The target is an oxidoreductase from unclassified Candidatus Bathyarchaeota, possibly a single domain of it: MAMTLDLSGLVCPVPLVRSRKAMENMEPGDVLEIIVDSEDSRVNILMAAKELSLEIKRATRDAEGRWHIIVRKG

The starting antibody Fv, numbered sequentially along each chain: VH: EVQLLESGGGLVQPGGSLRLSCAASGFSLSNIPINWVRQAPGKGLEWVSSIQLVGGKTYYADSVKGRFTISRDNSKNTLYLQMNSLRAEDTAVYYCAGFDSRLFMYVWGQGTTVTVSS VL: DIQMTQSPSSLSASVGDRVTITCRSSQRISEGLNWYQQKPGKAPKLLIFVADNLNSGVPSRFRGSGSETDFTLTISGLQPEDSATYYCQQIRRHRRTFGGGTKVEIK

This is the structural model for those sequences.
Amino acid sequence: MAMTLDLSGLVCPVPLVRSRKAMENMEPGDVLEIIVDSEDSRVNILMAAKELSLEIKRATRDAEGRWHIIVRKG
Amino acid sequence: EVQLLESGGGLVQPGGSLRLSCAASGFSLSNIPINWVRQAPGKGLEWVSSIQLVGGKTYYADSVKGRFTISRDNSKNTLYLQMNSLRAEDTAVYYCAGFDSRLFMYVWGQGTTVTVSS
Amino acid sequence: DIQMTQSPSSLSASVGDRVTITCRSSQRISEGLNWYQQKPGKAPKLLIFVADNLNSGVPSRFRGSGSETDFTLTISGLQPEDSATYYCQQIRRHRRTFGGGTKVEIK
């Protein structure tokens, strides 16, 4: 199941708290895309994904300067 | 033990300056965004200033902009608030607070008292 | 700045009661709202962060709910130690404004 969580415009810690909840609820095979526009949020979300043993498929910026973090649960 | 400890408060004349410190122990300030919040006697809580985790961008309440400067010394694991041109209305207890993403918790200090009086 | 309006400004209730405090923001803030408890002469204590997340060590009788502009702190089964002033704070923007507070007293 693929899902997108757009958290752009929000400031720390709101994106981390919301994205961590979504990541904790993932089932095997799920793919989650998280969109943020702050470095604070990117750093925190990537760290949380690693702590939850999720595969980080991508962490790239789009043309509008927002980070797209894509994680998968194996 | 995770702790924030404010210091540097005291009695100062109007127009004077004071520097507050907020020392972290049990965790690193280099990886958390952190804030100053104050409370005047008998009044509610007022946000004063913030510094971001990455890049160190700073933000100030309109009531203190241009007079207060927030800064962080990662080598000393300490946050500072330089307060210039102090006024009576700056009289308050000053707290530092932040969210630690590794511990997934808010850390809040005990406060330090600033009194601006003739 | 985003203005936060708390209601009521004060209330009096009995031990065991269900108490509800509301906080309304002047702009939509998603779920960016914290709740604090403060007893006289003490530092504020975080209860709820990001609308509905219970902070570590806080009794489960405290519950946060709401989003966007209307938020509620509920205390189910009020205890004597819950006599305090409660504040909401928006954390949607870097300029993190507080509500005016709600004083809760035990009858």

All structures and binding outcomes here come from computation, and none has been measured.

## Round 1

Heavy-chain Leu53→Met/Val54→Ile/Phe104→Tyr is predicted to strengthen binding and becomes the template. In CDR-H2, Met53 and Ile54 keep their backbone hydrogen bonds to target Asp40, and both now reach target Val43, plausibly burying more hydrophobic surface. Tyr104 in CDR-H3 lies against target Leu16, Val17 and Arg20, as phenylalanine did. No single mutation can take the credit.

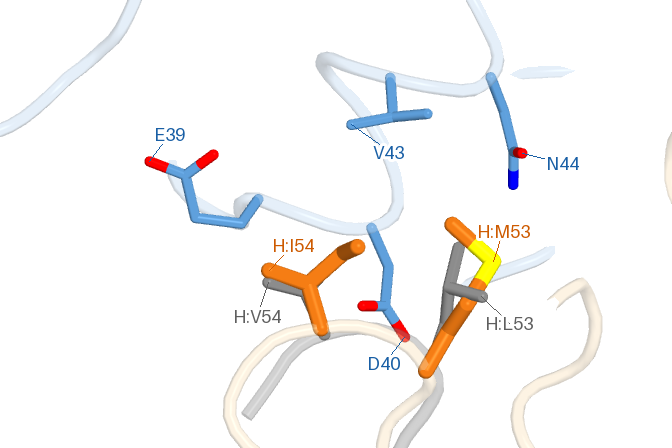
Heavy-chain Leu53→Met/Val54→Ile near target Glu39, Asp40, Val43 and Asn44, with old side chains gray, new ones orange and target residues blue. In every panel, a dashed line is a polar contact in that particular model; a bond that most other predictions lack is treated as absent in the text.

## Round 2

Heavy-chain Ser101→Val with light-chain Gly32→Ala/His94→Asn leaves predicted binding about the same, so the template stays. Val101 in CDR-H3 trades a hydrogen bond to target Asn44 for packing against Leu16. Ala32 settles against target Val14, while Asn94 largely loses histidine's contact with target Val11. Gains and losses may cancel.

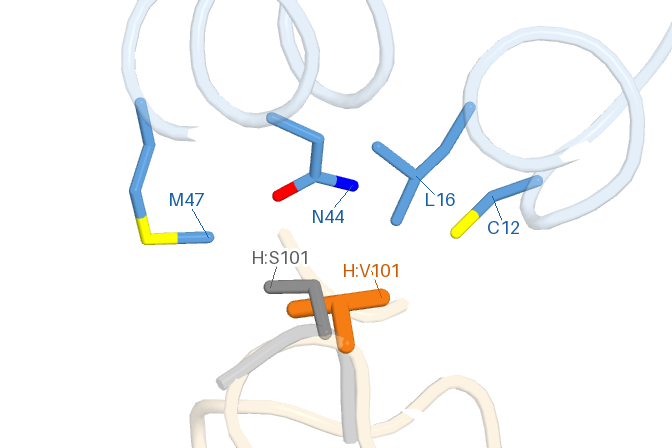
Heavy-chain Ser101→Val with target Cys12, Leu16, Asn44 and Met47.

## Round 3

Heavy-chain Pro33→Val/Ile54→Asn with light-chain Glu31→Asp makes little difference to predicted binding and is not kept. Val33 in CDR-H1 still meets target Cys12. Asn54 loses its side-chain packing but retains the backbone bond to target Asp40, while Asp31 in CDR-L1 rests against target Arg18.

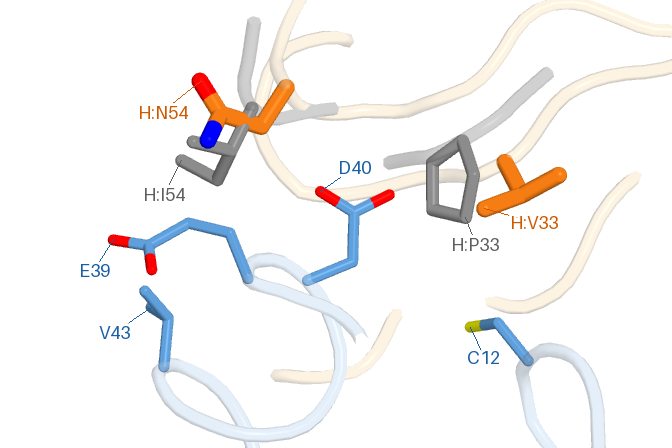
Heavy-chain Pro33→Val/Ile54→Asn with target Cys12, Glu39, Asp40 and Val43.

## Round 4

Light-chain Arg92→Tyr/Arg93→Trp, in CDR-L3, is predicted to weaken binding and is dropped. Tyr92 still touches target Leu10 but loses arginine's hydrogen bond to the target Gly9 backbone, a possible cause. Position 93 only grazes the target with either side chain.

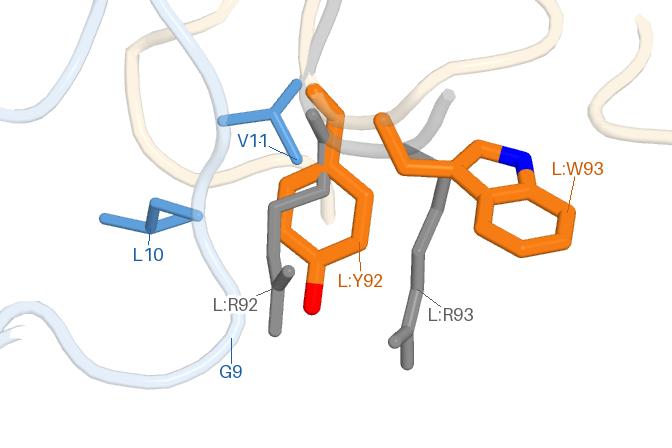
Light-chain Arg92→Tyr/Arg93→Trp beside target Gly9, Leu10 and Val11.

## Round 5

With heavy-chain Gln52→Glu/Ser101→Val, predicted binding holds steady and the template stands. Val101 gives up serine's hydrogen bond but spans target Leu16, Asn44 and Met47, a largely hydrophobic patch. Glu52 places a negative charge near target Asp40, where glutamine had packed, perhaps offsetting that gain.

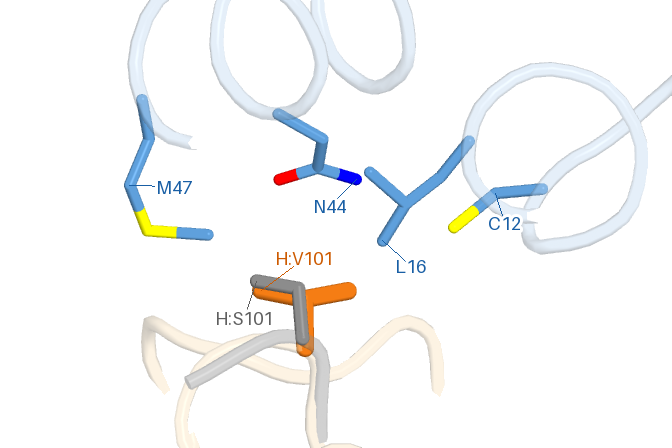
Heavy-chain Ser101→Val among target Cys12, Leu16, Asn44 and Met47.

## Round 6

Heavy-chain Tyr104→Leu with light-chain Ser30→Asn weakens predicted binding and is set aside. Leu104 keeps target Arg20 but misses Leu16 and Val17, suggesting that a broad ring covers this helix better. Asn30 in CDR-L1 exchanges a hydrogen bond to target Arg18 for contact with Leu10.

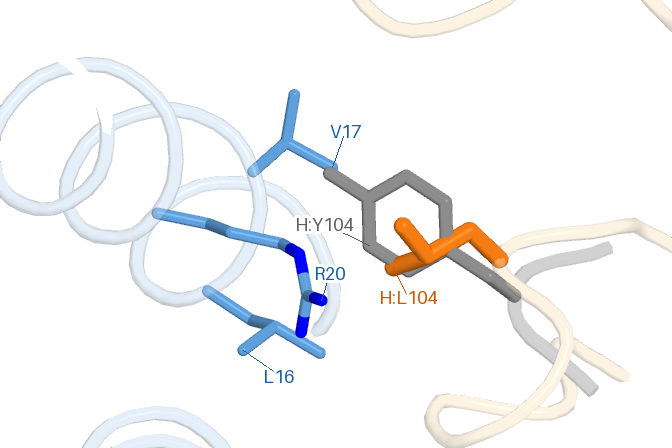
Heavy-chain Tyr104→Leu facing target Leu16, Val17 and Arg20.

## Round 7

Heavy-chain Ile54→Phe with light-chain Phe49→Glu/Arg92→Ser is predicted to weaken binding, leaving the template in place. Phe54 preserves isoleucine's contacts, so the light chain is the likelier cause. Charged Glu49, in the framework, hardly reaches hydrophobic target Val17. Ser92 loses target Gly9 and Leu10, forming a backbone hydrogen bond with Val11 instead.

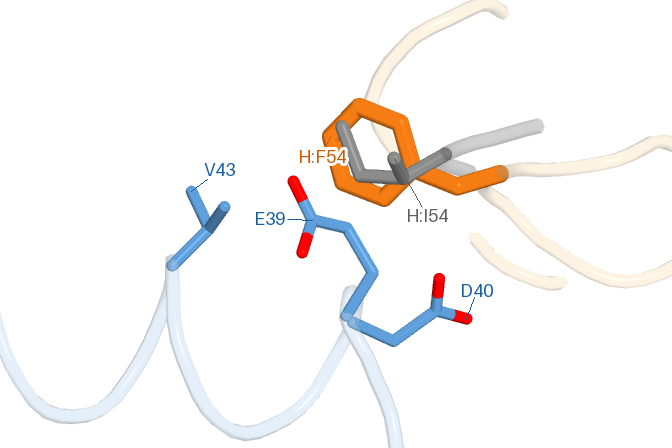
Heavy-chain Ile54→Phe beside target Glu39, Asp40 and Val43.

## Round 8

Heavy-chain Ser101→Gly/Tyr106→Ser with light-chain Ser30→Asn is predicted to weaken binding sharply and is discarded. Gly101 loses target Asn44, Ser106 loses target Pro13, and Asn30 loses the bond to target Arg18. Shrinking the CDR-H3 side chains probably leaves gaps, which a new salt bridge from heavy-chain Arg102 to target Glu51 does not offset.

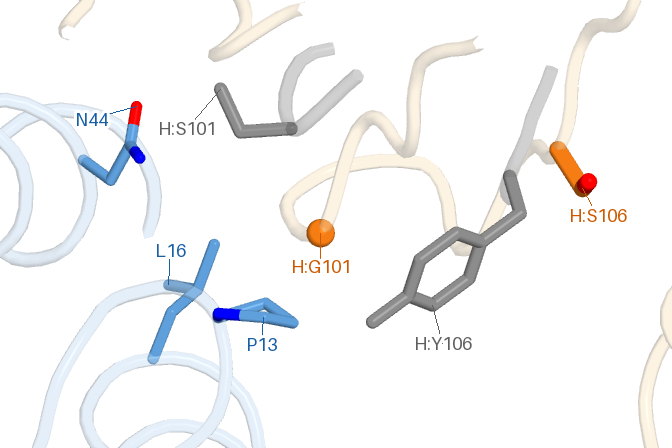
Heavy-chain Ser101→Gly/Tyr106→Ser with target Pro13, Leu16 and Asn44.

## Round 9

Heavy-chain Pro33→Asn/Arg102→Glu with light-chain Asp52→Tyr has no clear effect on predicted binding and is not adopted. Asn33 keeps target Cys12 and adds a hydrogen bond to Asp40. That may balance Glu102 slipping off target Met47 and Tyr52, in CDR-L2, giving up the salt bridge to target Lys21.

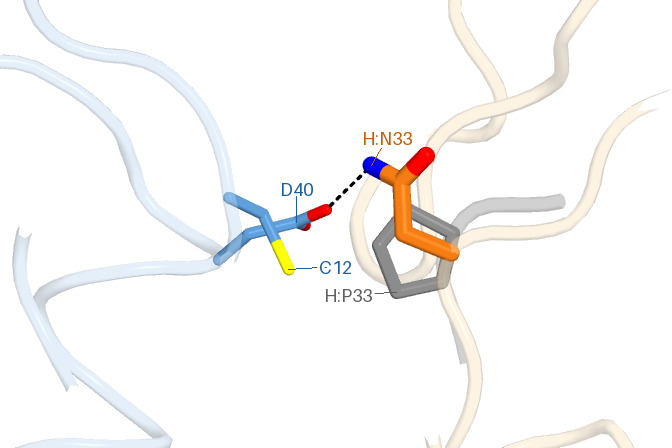
Heavy-chain Pro33→Asn near target Cys12 and Asp40.

## Round 10

Heavy-chain Gln52→Glu/Ser101→Val with light-chain Asn55→Gln is predicted to strengthen binding, and all three mutations enter the template. Val101 and Glu52 sit as in round 5, which differs only by Asn55→Gln. That CDR-L2 position has no stable target contact before or after, so its contacts cannot explain the gain. A salt bridge from light-chain Glu31 to target Arg18 appears, but it also does in rounds that bring no improvement.

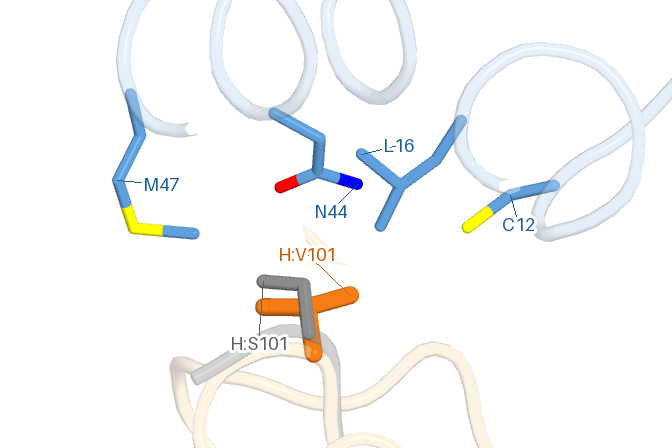
Heavy-chain Ser101→Val against target Cys12, Leu16, Asn44 and Met47.

## Round 11

Heavy-chain Phe99→Ile with light-chain Ser30→Thr/Arg92→Ser causes a large drop in predicted binding and is not kept. Ile99 in CDR-H3 still meets target Pro13, though without an aromatic face to cover the proline ring. Thr30 remains peripheral, and Ser92 again swaps target Gly9 and Leu10 for a backbone bond to Val11.

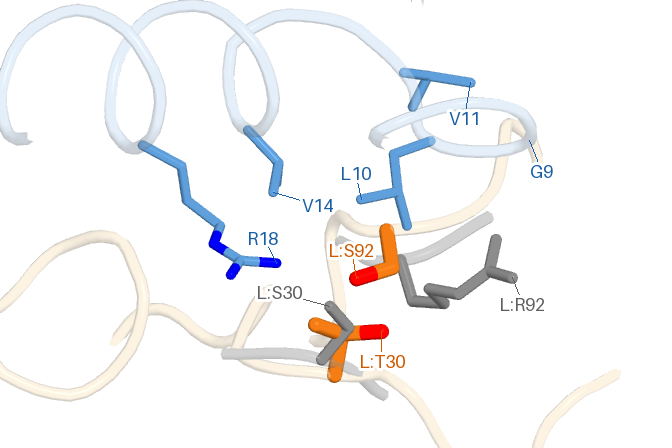
Light-chain Ser30→Thr/Arg92→Ser with target Gly9, Leu10, Val11, Val14 and Arg18.

## Round 12

Heavy-chain Glu52→Val/Ile54→Arg/Tyr104→Trp is predicted to weaken binding, so the template stays. Val52 removes the like charge near target Asp40, while Arg54 and Trp104 keep their predecessors' contacts. Apart from heavy-chain Val101 losing target Met47, the contacts offer little explanation.

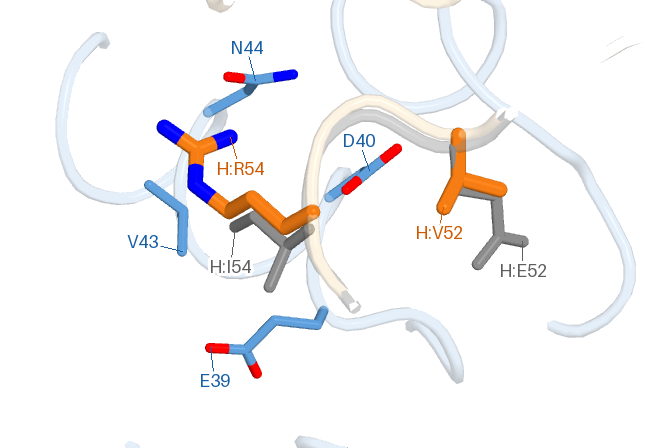
Heavy-chain Glu52→Val/Ile54→Arg near target Glu39, Asp40, Val43 and Asn44.

## Round 13

Predicted binding weakens with heavy-chain Glu52→Lys/Tyr106→Phe, which is dropped. Lys52 complements the charge of target Asp40 but only brushes it, forming no salt bridge. Phe106 loses tyrosine's faint contact with target Pro13, and heavy-chain Val101 again loses target Met47.

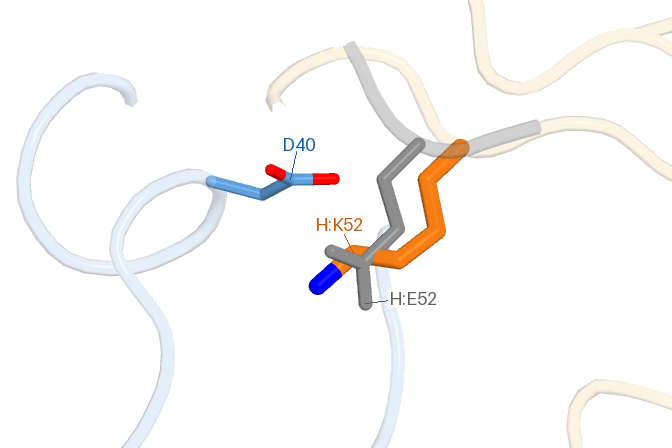
Heavy-chain Glu52→Lys beside target Asp40.

## Round 14

Light-chain Ser30→Phe/Ile91→Tyr/Arg93→Lys is predicted to weaken binding and is set aside. Phe30 gains packing on target Leu10, Tyr91 extends from target Val14 to Val11 and Pro13, and Lys93 stays marginal. However, light-chain Arg96 loses its hydrogen bond to the target Cys12 backbone, so the added bulk may disturb the fit of CDR-L3.

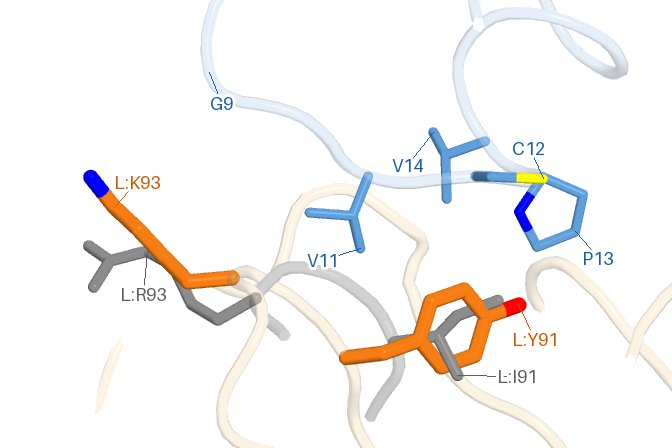
Light-chain Ile91→Tyr/Arg93→Lys along target Gly9, Val11, Cys12, Pro13 and Val14.

## Round 15

Heavy-chain Val101→Ser/Tyr104→Leu weakens predicted binding, and the template is retained. Ser101 recovers the hydrogen bond to target Asn44 but loses Leu16 and Met47, while Leu104 again reaches only target Arg20. Uncovering the hydrophobic patch around Leu16 is the likely cost.

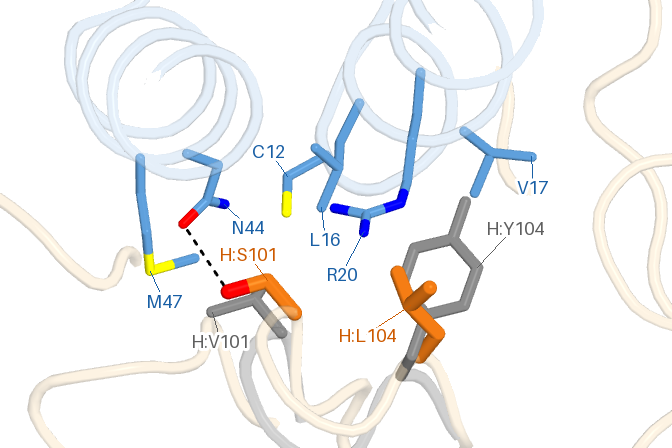
Heavy-chain Val101→Ser/Tyr104→Leu with target Cys12, Leu16, Val17, Arg20, Asn44 and Met47.

## Round 16

Heavy-chain Ile54→Ala/Tyr104→Glu with light-chain Arg92→Trp is predicted to weaken binding greatly and is discarded. The complex cannot be modelled reliably, so its contacts are unknown. Plausibly, alanine is too small to cover target Val43, glutamate suits target Leu16 and Val17 poorly, and tryptophan cannot replace arginine's bond to target Gly9.

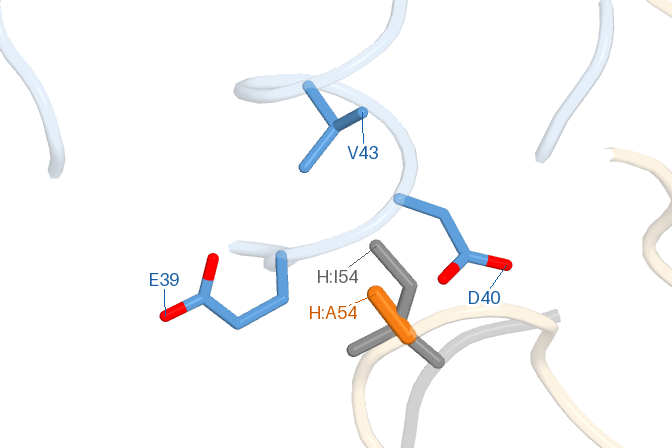
Heavy-chain Ile54→Ala with target Glu39, Asp40 and Val43.

## Round 17

Light-chain Phe49→Trp/Asp52→Glu brings a steep fall in predicted binding and is not adopted. Trp49 keeps target Val17, and Glu52 keeps the salt bridge to target Lys21. However, light-chain Val50 loses target Val14, and the bridge from light-chain Glu31 to target Arg18 breaks. The larger side chains may displace their neighbors, though the contacts hardly explain so large a fall.

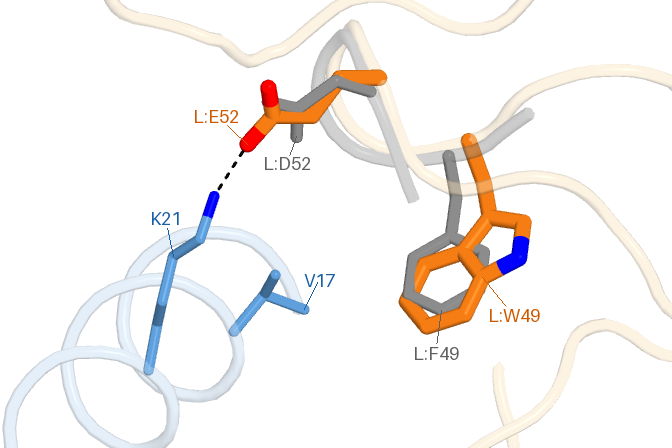
Light-chain Phe49→Trp/Asp52→Glu near target Val17 and Lys21.

## Round 18

Heavy-chain Pro33→Ala with light-chain Asp52→Tyr is predicted to strengthen binding and becomes the template. Ala33 keeps contact with target Cys12, while Tyr52 gives up the salt bridge to target Lys21 and finds no lasting partner. Light-chain Glu31 gains packing against target Arg18, but the mutated residues' own contacts do not explain the improvement.

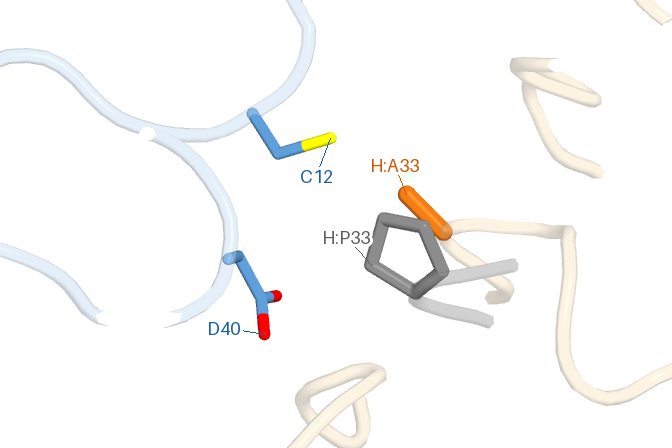
Heavy-chain Pro33→Ala beside target Cys12 and Asp40.

## What the target favors

The best design combines the mutations of rounds 1, 10 and 18. It has a confidently modelled interface and is predicted to bind far more strongly than the starting antibody: VH: EVQLLESGGGLVQPGGSLRLSCAASGFSLSNIAINWVRQAPGKGLEWVSSIEMIGGKTYYADSVKGRFTISRDNSKNTLYLQMNSLRAEDTAVYYCAGFDVRLYMYVWGQGTTVTVSS VL: DIQMTQSPSSLSASVGDRVTITCRSSQRISEGLNWYQQKPGKAPKLLIFVAYNLQSGVPSRFRGSGSETDFTLTISGLQPEDSATYYCQQIRRHRRTFGGGTKVEIK

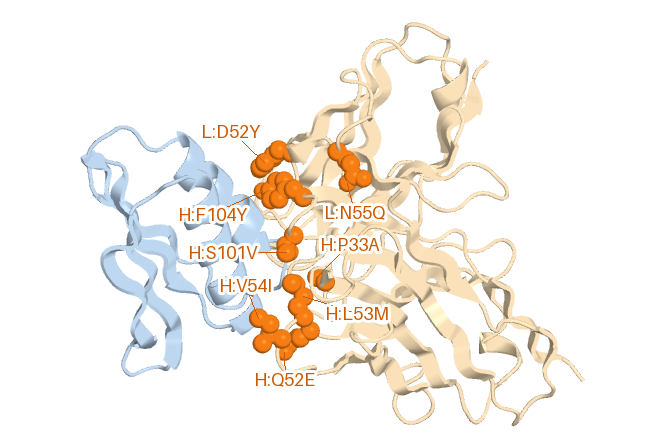
The final complex, with the target pale blue, the binder pale orange and side chains that differ from the start as orange spheres.

The predictions favor hydrophobic cover of the target's helices. On the heavy chain, that means tyrosine at 104 over target Leu16, Val17 and Arg20, valine at 101 between target Leu16, Asn44 and Met47, and Met53 and Ile54 near target Val43 with their backbones bonded to Asp40. On the light chain, Phe49 and Val50 cover target Val17, with Glu31 pairing with target Arg18 nearby.

At the target loop from Gly9 to Pro13, they favor light-chain Arg92 and Arg96 as hydrogen-bond donors to the backbone, light-chain Ile91 and heavy-chain Phe99 against Pro13, and a compact heavy-chain residue 33 against Cys12. The salt bridge to target Lys21 appears dispensable.

Every round that replaces light-chain Ser30, Phe49 or Arg92, or heavy-chain Tyr104 or Tyr106, is predicted to weaken binding, so these are best left alone. Extra bulk at light-chain 91 and a positive charge at heavy-chain 52 also find no support. Because mutations always come in groups, these preferences remain inferences.